# Designing an antibody Fv against the REM-1 domain of protein kinase C-like 2

The target was the REM-1 domain of Schizosaccharomyces pombe protein kinase C-like 2: MDMIDEAITEVVRKIERERSVIHGALSMKRLTQNQTVHQQLHSNIEESKKSIIYLEERLEKLKLRKNG

The starting Fv, with its heavy chain (HC) and light chain (LC) each numbered sequentially, was: VH: QVQLVQSGAEVKKPGASVKVSCKASGYTFTDYYIHWVRQAPGQGLEWMGYINPSSGGTNYHQNFKDRVTMTRDTSISTAYMELSRLRSDDTAVYYCARIGLRGFLFFSLDPWGQGTTVTVSS VL: DIVMSQSPSSLSASVGDRVTITCKSSQSVYDSDLLANGLAWYQQKPGKSPKLLIYWAKILQSGVPDRFSGSGSGTDFTLTISSLQPEDFATYYCQQGLNGWTFGQGTKLEIK

Predicted starting complex, target first:
Amino acid sequence: MDMIDEAITEVVRKIERERSVIHGALSMKRLTQNQTVHQQLHSNIEESKKSIIYLEERLEKLKLRKNG
Amino acid sequence: QVQLVQSGAEVKKPGASVKVSCKASGYTFTDYYIHWVRQAPGQGLEWMGYINPSSGGTNYHQNFKDRVTMTRDTSISTAYMELSRLRSDDTAVYYCARIGLRGFLFFSLDPWGQGTTVTVSS
Amino acid sequence: DIVMSQSPSSLSASVGDRVTITCKSSQSVYDSDLLANGLAWYQQKPGKSPKLLIYWAKILQSGVPDRFSGSGSGTDFTLTISSLQPEDFATYYCQQGLNGWTFGQGTKLEIK
Repeated sequence: MDMIDEAITEVVRKIERERSVIHGALSMKRLTQNQTVHQQLHSNIEESKKSIIYLEERLEKLKLRKNG
Repeated sequence: QVQLVQSGAEVKKPGASVKVSCKASGYTFTDYYIHWVRQAPGQGLEWMGYINPSSGGTNYHQNFKDRVTMTRDTSISTAYMELSRLRSDDTAVYYCARIGLRGFLFFSLDPWGQGTTVTVSS
Repeated sequence: DIVMSQSPSSLSASVGDRVTITCKSSQSVYDSDLLANGLAWYQQKPGKSPKLLIYWAKILQSGVPDRFSGSGSGTDFTLTISSLQPEDFATYYCQQGLNGWTFGQGTKLEIK
């Protein structure tokens, strides 16, 4: 099994999970009026966005190594 | 294996209606939206709409919204598309396709049904 | 509706060639909430249903050969086949799903 292919697969899986977290949090924000819950959901969304940025950069580097 | 199997070919006269079925297997039917896409002979792909099989909620493209009805029967994991007041330019292959990622992460379609040829002629 | 314009409409190529197909959207298909481009690529052979190749502009679908790759963001996207194989002669479609669902007009890839 190619180690780079395994790493790409795992990074893609992590990106999928983070996008799912954001979508769920946005849906919950539309269902509640509670400001404390909104603040926590906002914080969770921002953490997931930071993770996606990192993971996308890692994915691009892995693709370059595979192709280079 | 995840599979969408559609009903057989149809020949219709102008003014009639057609109802195409799409039976899903190999996954939880209510977890994934079903889209309908058609392709006229020698032409590209034209999106018609989707149904949420969990709620029955639909979203139709403006070009079809007065003539299309999408439904489902969750007890047999089957989606339906009905197009009424058929015209000759409705002659096409009609595909069902599932949203490619579970639930709502949904910018792509996978898998596709095999297609149902509908021919509208006098 | 977001219009998807593919280029070229058709091309002829030989086995082993590097092939590039472009897709341009009339407005951005980037979802800033999900940090994802709502852009997919499909392959369709005559008499067959379309097959998903690439989703989120860049992610290769499971079971698709890695000679296929996707790039781009926002409005400008590219599908690349690094070394064309006999089974790659088909029509290719881009598709956006961010605002509505629209397909490009297709690019027919033929044997030279």

All structures and binding outcomes here were predicted by a model, not measured.

Trial 1. Carrying HC G103P/F107K, the binder was predicted to bind more strongly than the starting design, and it became the incumbent. Neither CDR-H3 position made steady target contact before or after. Proline may have stiffened the loop, or lysine may have suited solvent better than phenylalanine, but their effects were not separated.

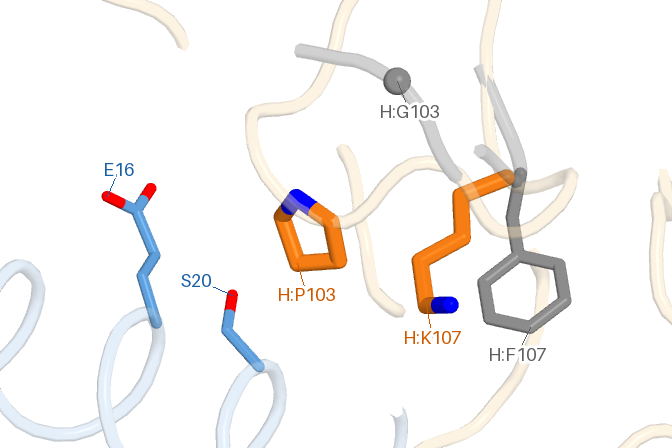
HC G103P/F107K with target E16 and S20, the old binder overlaid on the new pose; old side chains are gray, new ones orange and target residues blue. Each close-up shows one of several predicted models, with close polar atoms joined by dashes; only those that persist from model to model count as bonds in the text.

Trial 2. With HC F104H and LC D33W in place, predicted binding was far weaker than the incumbent's. HC F104 had packed against target H23, and LC D33 against target L26, but the variant could not be placed confidently. A more polar ring in CDR-H3 or a much bulkier side chain in CDR-L1 could have spoiled the fit.

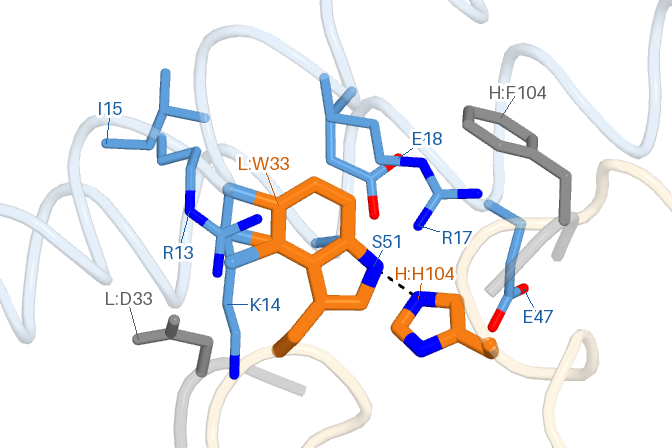
LC D33W and HC F104H, overlaid on the new pose, with target residues including R13, K14, R17 and E18.

Trial 3. In the HC I34M/G100K/P103G variant, the modelled interaction was strengthened, and all three substitutions were kept. HC M34 in CDR-H1 and the restored HC G103 made no steady target contact, while HC K100 just grazed target E16. Attraction between those opposite charges may have helped, although so faint a contact could hardly settle the cause.

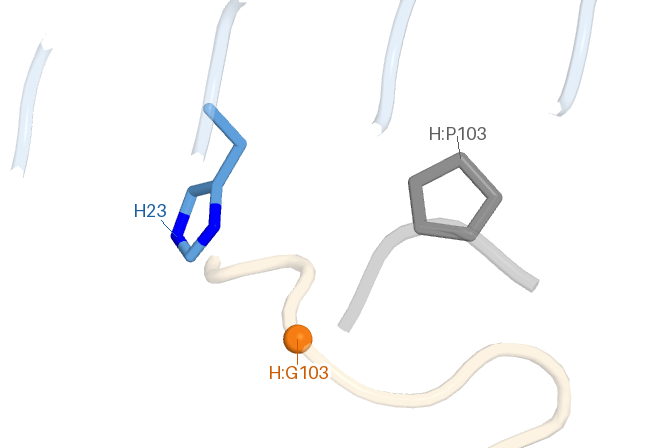
HC P103G, overlaid on the new pose, with target H23.

Trial 4. With HC L105E and LC G97S, the binder was predicted to hold the target far less firmly. HC L105 had rested against target H23, whereas LC G97 in CDR-L3 had no steady partner. No reliable pose emerged. Placing a charge where leucine had packed was a plausible cost, though this pair alone could not establish it.

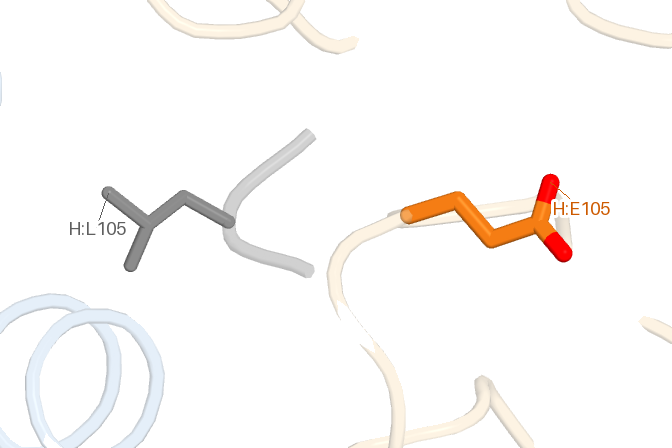
HC L105E, overlaid on the new pose, with no target residue close enough to draw.

Trial 5. Swapping in LC K58G left predicted binding about the same, and the incumbent stayed. This CDR-L2 lysine lost its salt bridge to target E56, but the backbone hydrogen bond with target K63 survived. The bridge apparently added little, as often happens when charged groups can be hydrated instead.

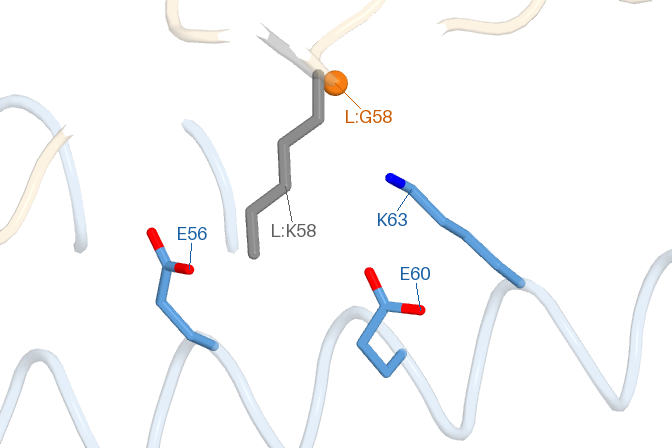
LC K58G with target E56, E60 and K63.

Trial 6. Carrying HC G103N and LC D33W, the binder was expected to be far weaker than the incumbent. HC G103 had made no steady contact, LC D33 had lain against target L26, and the new pose was uncertain. Because trial 2 shared LC D33W, suspicion fell on the large tryptophan, although it was never tried alone.

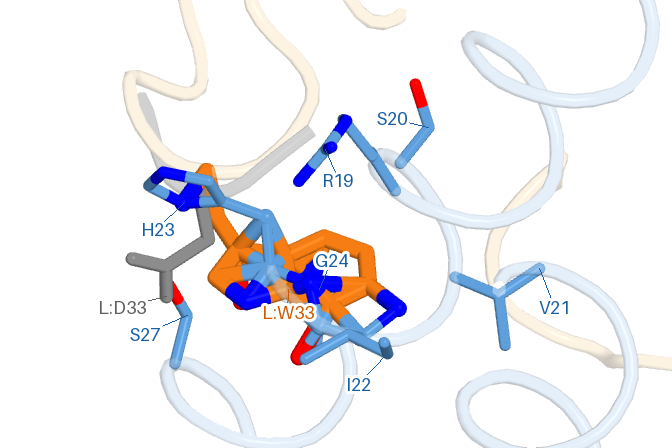
LC D33W, overlaid on the new pose, with target residues including R19, I22, H23 and S27.

Trial 7. With HC G103Y in place, computed binding was about the same, and the substitution was not kept. The position gained a backbone hydrogen bond with target H23, while LC L34 stopped packing against target R19, and LC D66 against target K66. The local gain and distant losses may have cancelled.

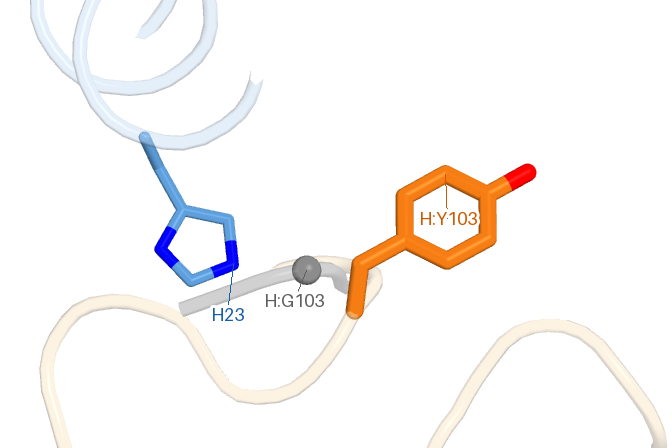
HC G103Y with target H23.

Trial 8. In the LC W101I variant, the predicted interaction was strengthened, making it the incumbent. Neither residue at this CDR-L3 position touched the target steadily, so contacts did not explain the gain. This end of the loop usually lies near the heavy chain, where a smaller hydrophobic side chain might have let neighbouring loops settle differently.

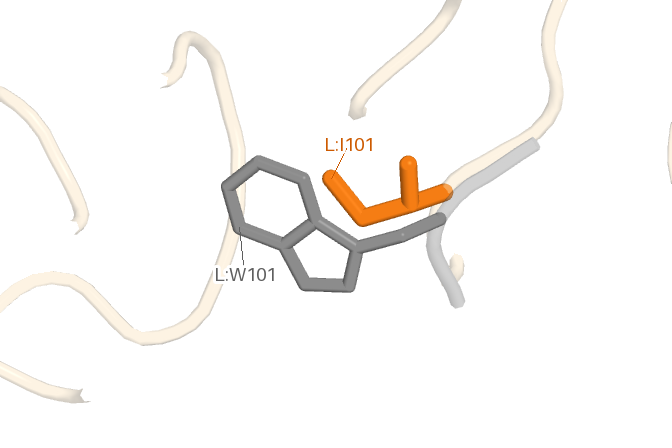
LC W101I, with no target residue in drawing range.

Trial 9. With HC R102P and LC I101W, the binder held the target less firmly in the prediction. Neither position made steady contact. Elsewhere, HC G103 lost a backbone hydrogen bond with target H23, LC S32 gained one with target K49, and new packing joined HC F106 to target E16 and LC W56 to target I15. Added contacts thus did not guarantee improvement; undoing trial 8 was a likely cost.

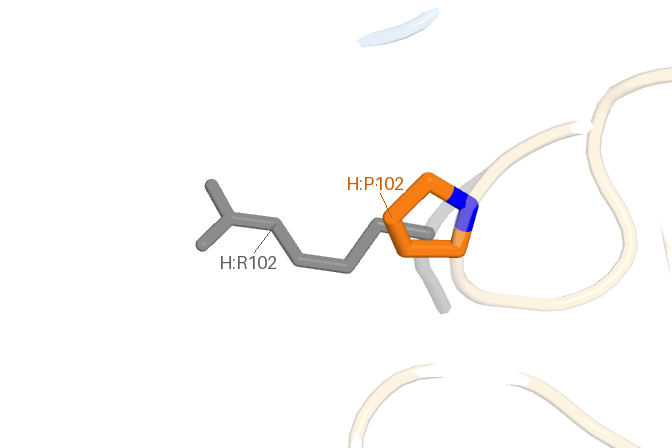
HC R102P, with no target residue near enough to show.

Trial 10. Swapping in HC R102P/G103P gave predicted binding much like that of the incumbent, which was retained. HC P102 made no steady contact, while HC P103 kept the backbone hydrogen bond with target H23 and packed against target S20 and H23. HC F104 added packing with target R19 and S20, and LC S32 a backbone hydrogen bond with target K49, but LC K58 lost its salt bridge to target E60. The extra packing brought no net benefit.

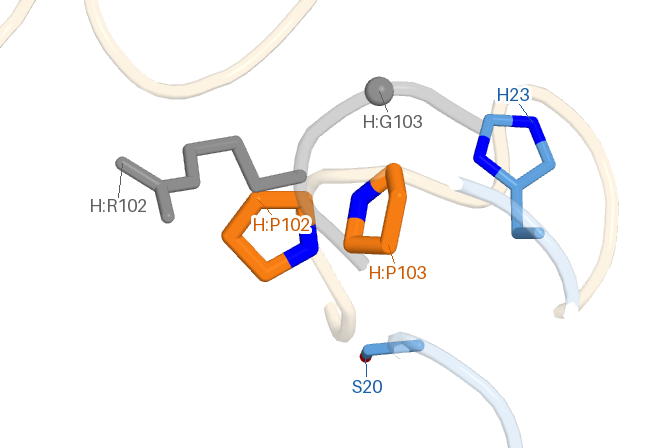
HC R102P/G103P with target S20 and H23.

Trial 11. Carrying LC A36H/I59W, the binder was predicted to be far weaker. LC A36 in CDR-L1 had sat against target R19, and LC I59 in CDR-L2 against target V12; afterwards there was no dependable pose. Both substitutions enlarged a packed side chain, so crowding at either site was a reasonable inference.

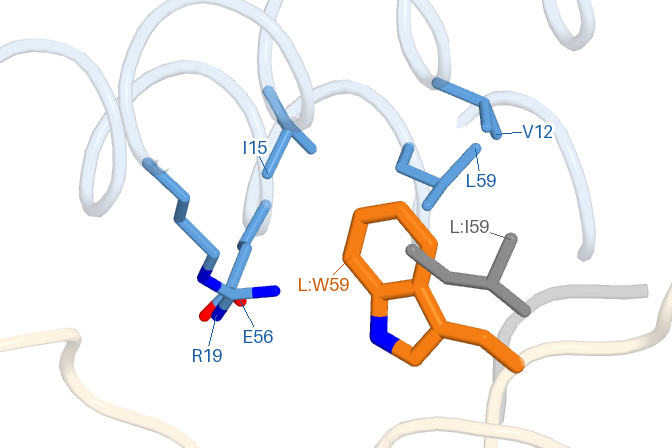
LC I59W with target V12, I15, R19, E56 and L59.

Trial 12. With LC L35Y/K58R in place, modelled binding was far weaker, and the pose was unresolved. LC L35 had made a backbone hydrogen bond with target R19 and nestled against target K49, I52 and I53. LC K58 had engaged target E56, E60 and K63. Since arginine preserved the charge, the likelier problem was a rigid, polar-tipped tyrosine on an aliphatic patch, though neither substitution was isolated.

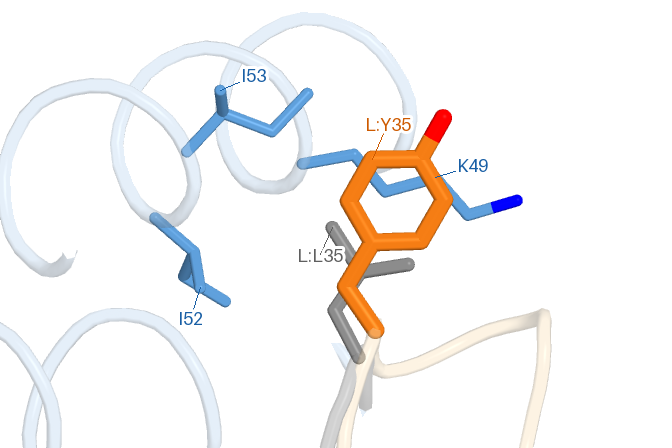
LC L35Y with target K49, I52 and I53.

Trial 13. In the variant with HC L105S and LC G97S, the predicted interaction was slightly strengthened, and both were carried forward. Neither position had steady target contact in the incumbent or the variant, but HC F104 gained packing against target S20. Tolerance of LC G97S here suggested that glutamate had been the trouble in trial 4, although the background had since changed.

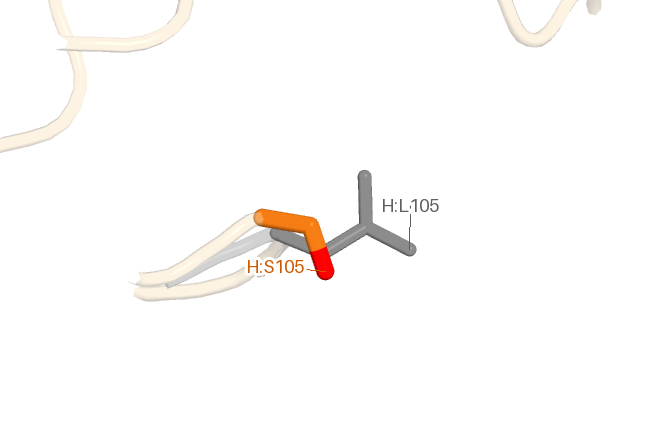
HC L105S, with no target residue close enough to draw.

Trial 14. With HC F104N and LC W56E, the binder was predicted to hold the target far less firmly. HC F104 had covered target S20 and H23, and LC W56 in CDR-L2 had lain across target E16 and R19. The variant had no trustworthy pose. Losing either aromatic surface could have hurt, and the new glutamate might also have repelled target E16.

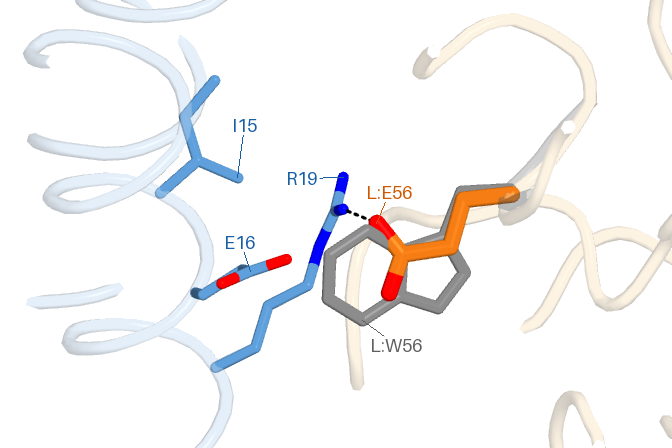
LC W56E with target I15, E16 and R19.

Trial 15. Swapping in HC S108A left expected binding essentially unchanged, so serine stayed. Neither residue at this CDR-H3 position contacted the target steadily, and the hydroxyl seemed to matter little.

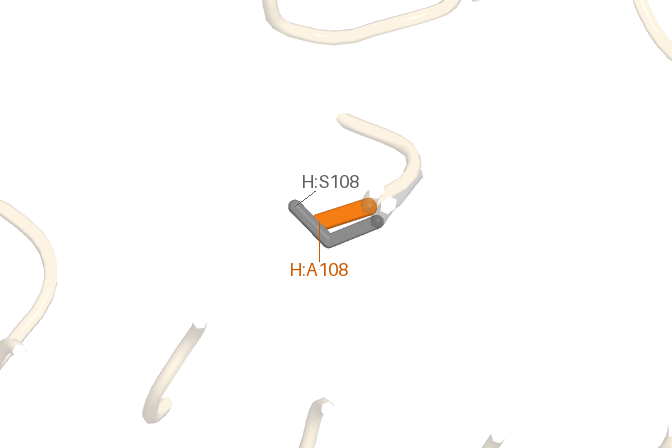
HC S108A, with no target residue in drawing range.

Trial 16. Carrying HC I99P, the binder was predicted to be slightly stronger, and it became the incumbent. This position at the base of CDR-H3 had no steady target contact with either side chain. Proline may have restrained the loop usefully, but the contacts offered no explanation.

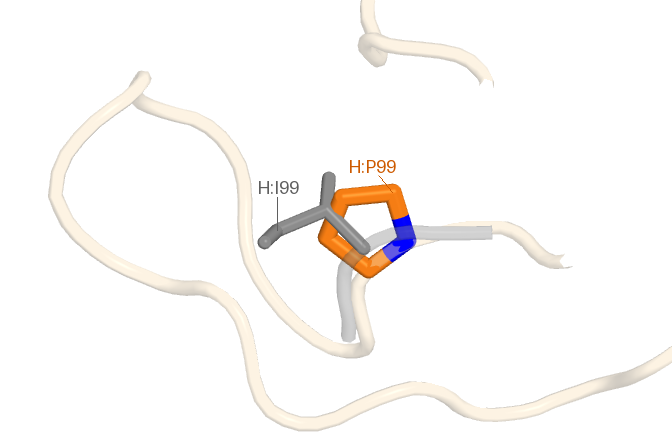
HC I99P, with no target residue near enough to show.

Trial 17. With HC K107G and LC G38E in place, computed binding was stronger, and the pair was kept. Neither the CDR-H3 nor the CDR-L1 position engaged the target steadily, before or after. Removing a lysine and adding a glutamate made the binder more negative, which might have suited target R19 and K49; altered loop shape was also possible.

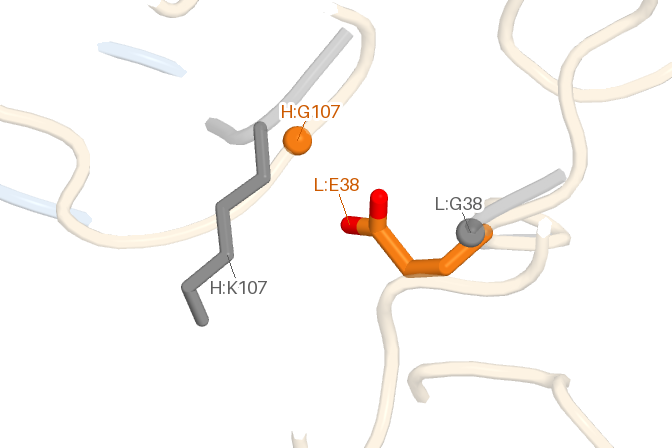
HC K107G and LC G38E, with no target residue close enough to draw.

Trial 18. In the LC Y55N variant, the predicted interaction was preserved, and the incumbent stood. This framework position lost its hydrogen bond to target E16, while HC K100 formed a salt bridge there, perhaps compensating. The backbone hydrogen bond between LC S32 and target K49 also disappeared, as did packing of LC W56 against target I15 and LC D66 against target K66. LC D66 came near the like-charged target D5.

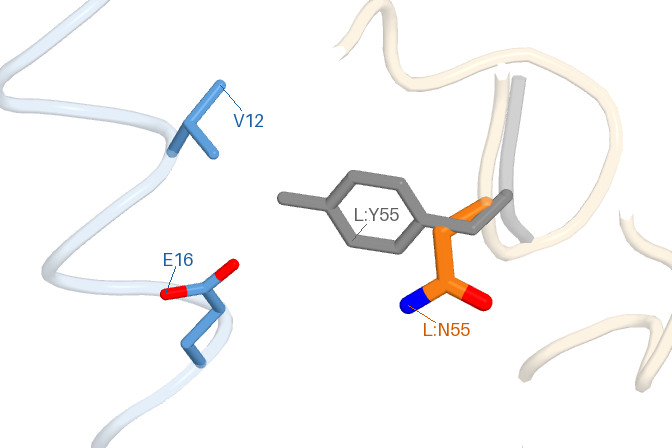
LC Y55N with target V12 and E16.

Trial 19. With HC K100F/L101G, the modelled binder held the target far less firmly. HC F100, like the lysine, only brushed target E16, while glycine lost the packing that HC L101 had made there. HC F104 left target S20 and H23, and LC S32 lost its backbone hydrogen bond with target K49. Instead, HC S105 met target H23, and HC F106 met target R19 and S20. CDR-H3 apparently rearranged unfavorably, whether through lost charge, lost packing or added flexibility.

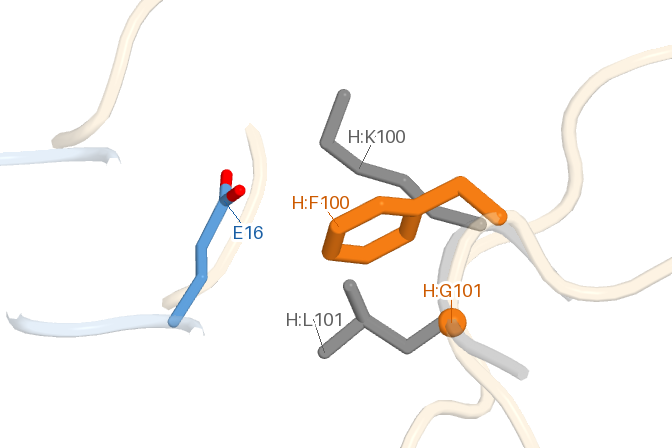
HC K100F/L101G with target E16.

The best design was the incumbent from trial 17, predicted to bind far better than the start, with a confidently modelled interface. It carried HC I34M/I99P/G100K/L105S/F107G and LC G38E/G97S/W101I.

Its sequence was: VH: QVQLVQSGAEVKKPGASVKVSCKASGYTFTDYYMHWVRQAPGQGLEWMGYINPSSGGTNYHQNFKDRVTMTRDTSISTAYMELSRLRSDDTAVYYCARPKLRGFSFGSLDPWGQGTTVTVSS VL: DIVMSQSPSSLSASVGDRVTITCKSSQSVYDSDLLANELAWYQQKPGKSPKLLIYWAKILQSGVPDRFSGSGSGTDFTLTISSLQPEDFATYYCQQSLNGITFGQGTKLEIK

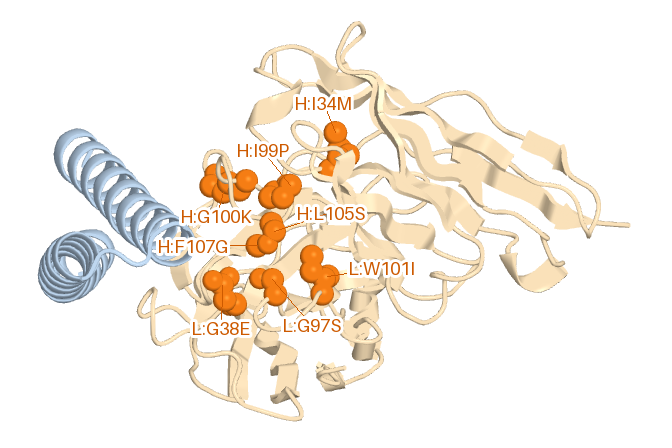
The whole final complex, with the target pale blue, the binder pale orange and side chains that differ from the start as orange spheres.

Against this helical site, the predictions favored an interface carried largely by the light chain. Aliphatic side chains suited its hydrophobic patches: LC L34 on target I22, LC L35 on target I52 and I53, and LC I59 on target V12. Target R19 took backbone hydrogen bonds from LC L34 and L35, and packing from the small LC A36 and aromatic LC W56, while the compact LC D33 met target L26. CDR-H3 supplied hydrophobic HC L101 against target E16 and aromatic HC F104 against target S20 and H23. The polar side-chain contacts of LC Y55 and K58 each appeared dispensable.

The predictions disfavored variants that enlarged LC D33, L35, A36 or I59, made HC F104 or LC W56 more polar, put glutamate at HC 105, or replaced HC K100 and L101 with phenylalanine and glycine. All those warnings came from paired substitutions, so individual blame remained uncertain. What the predictions favored was keeping the packed core intact and adjusting nearby loop positions that made little or no target contact.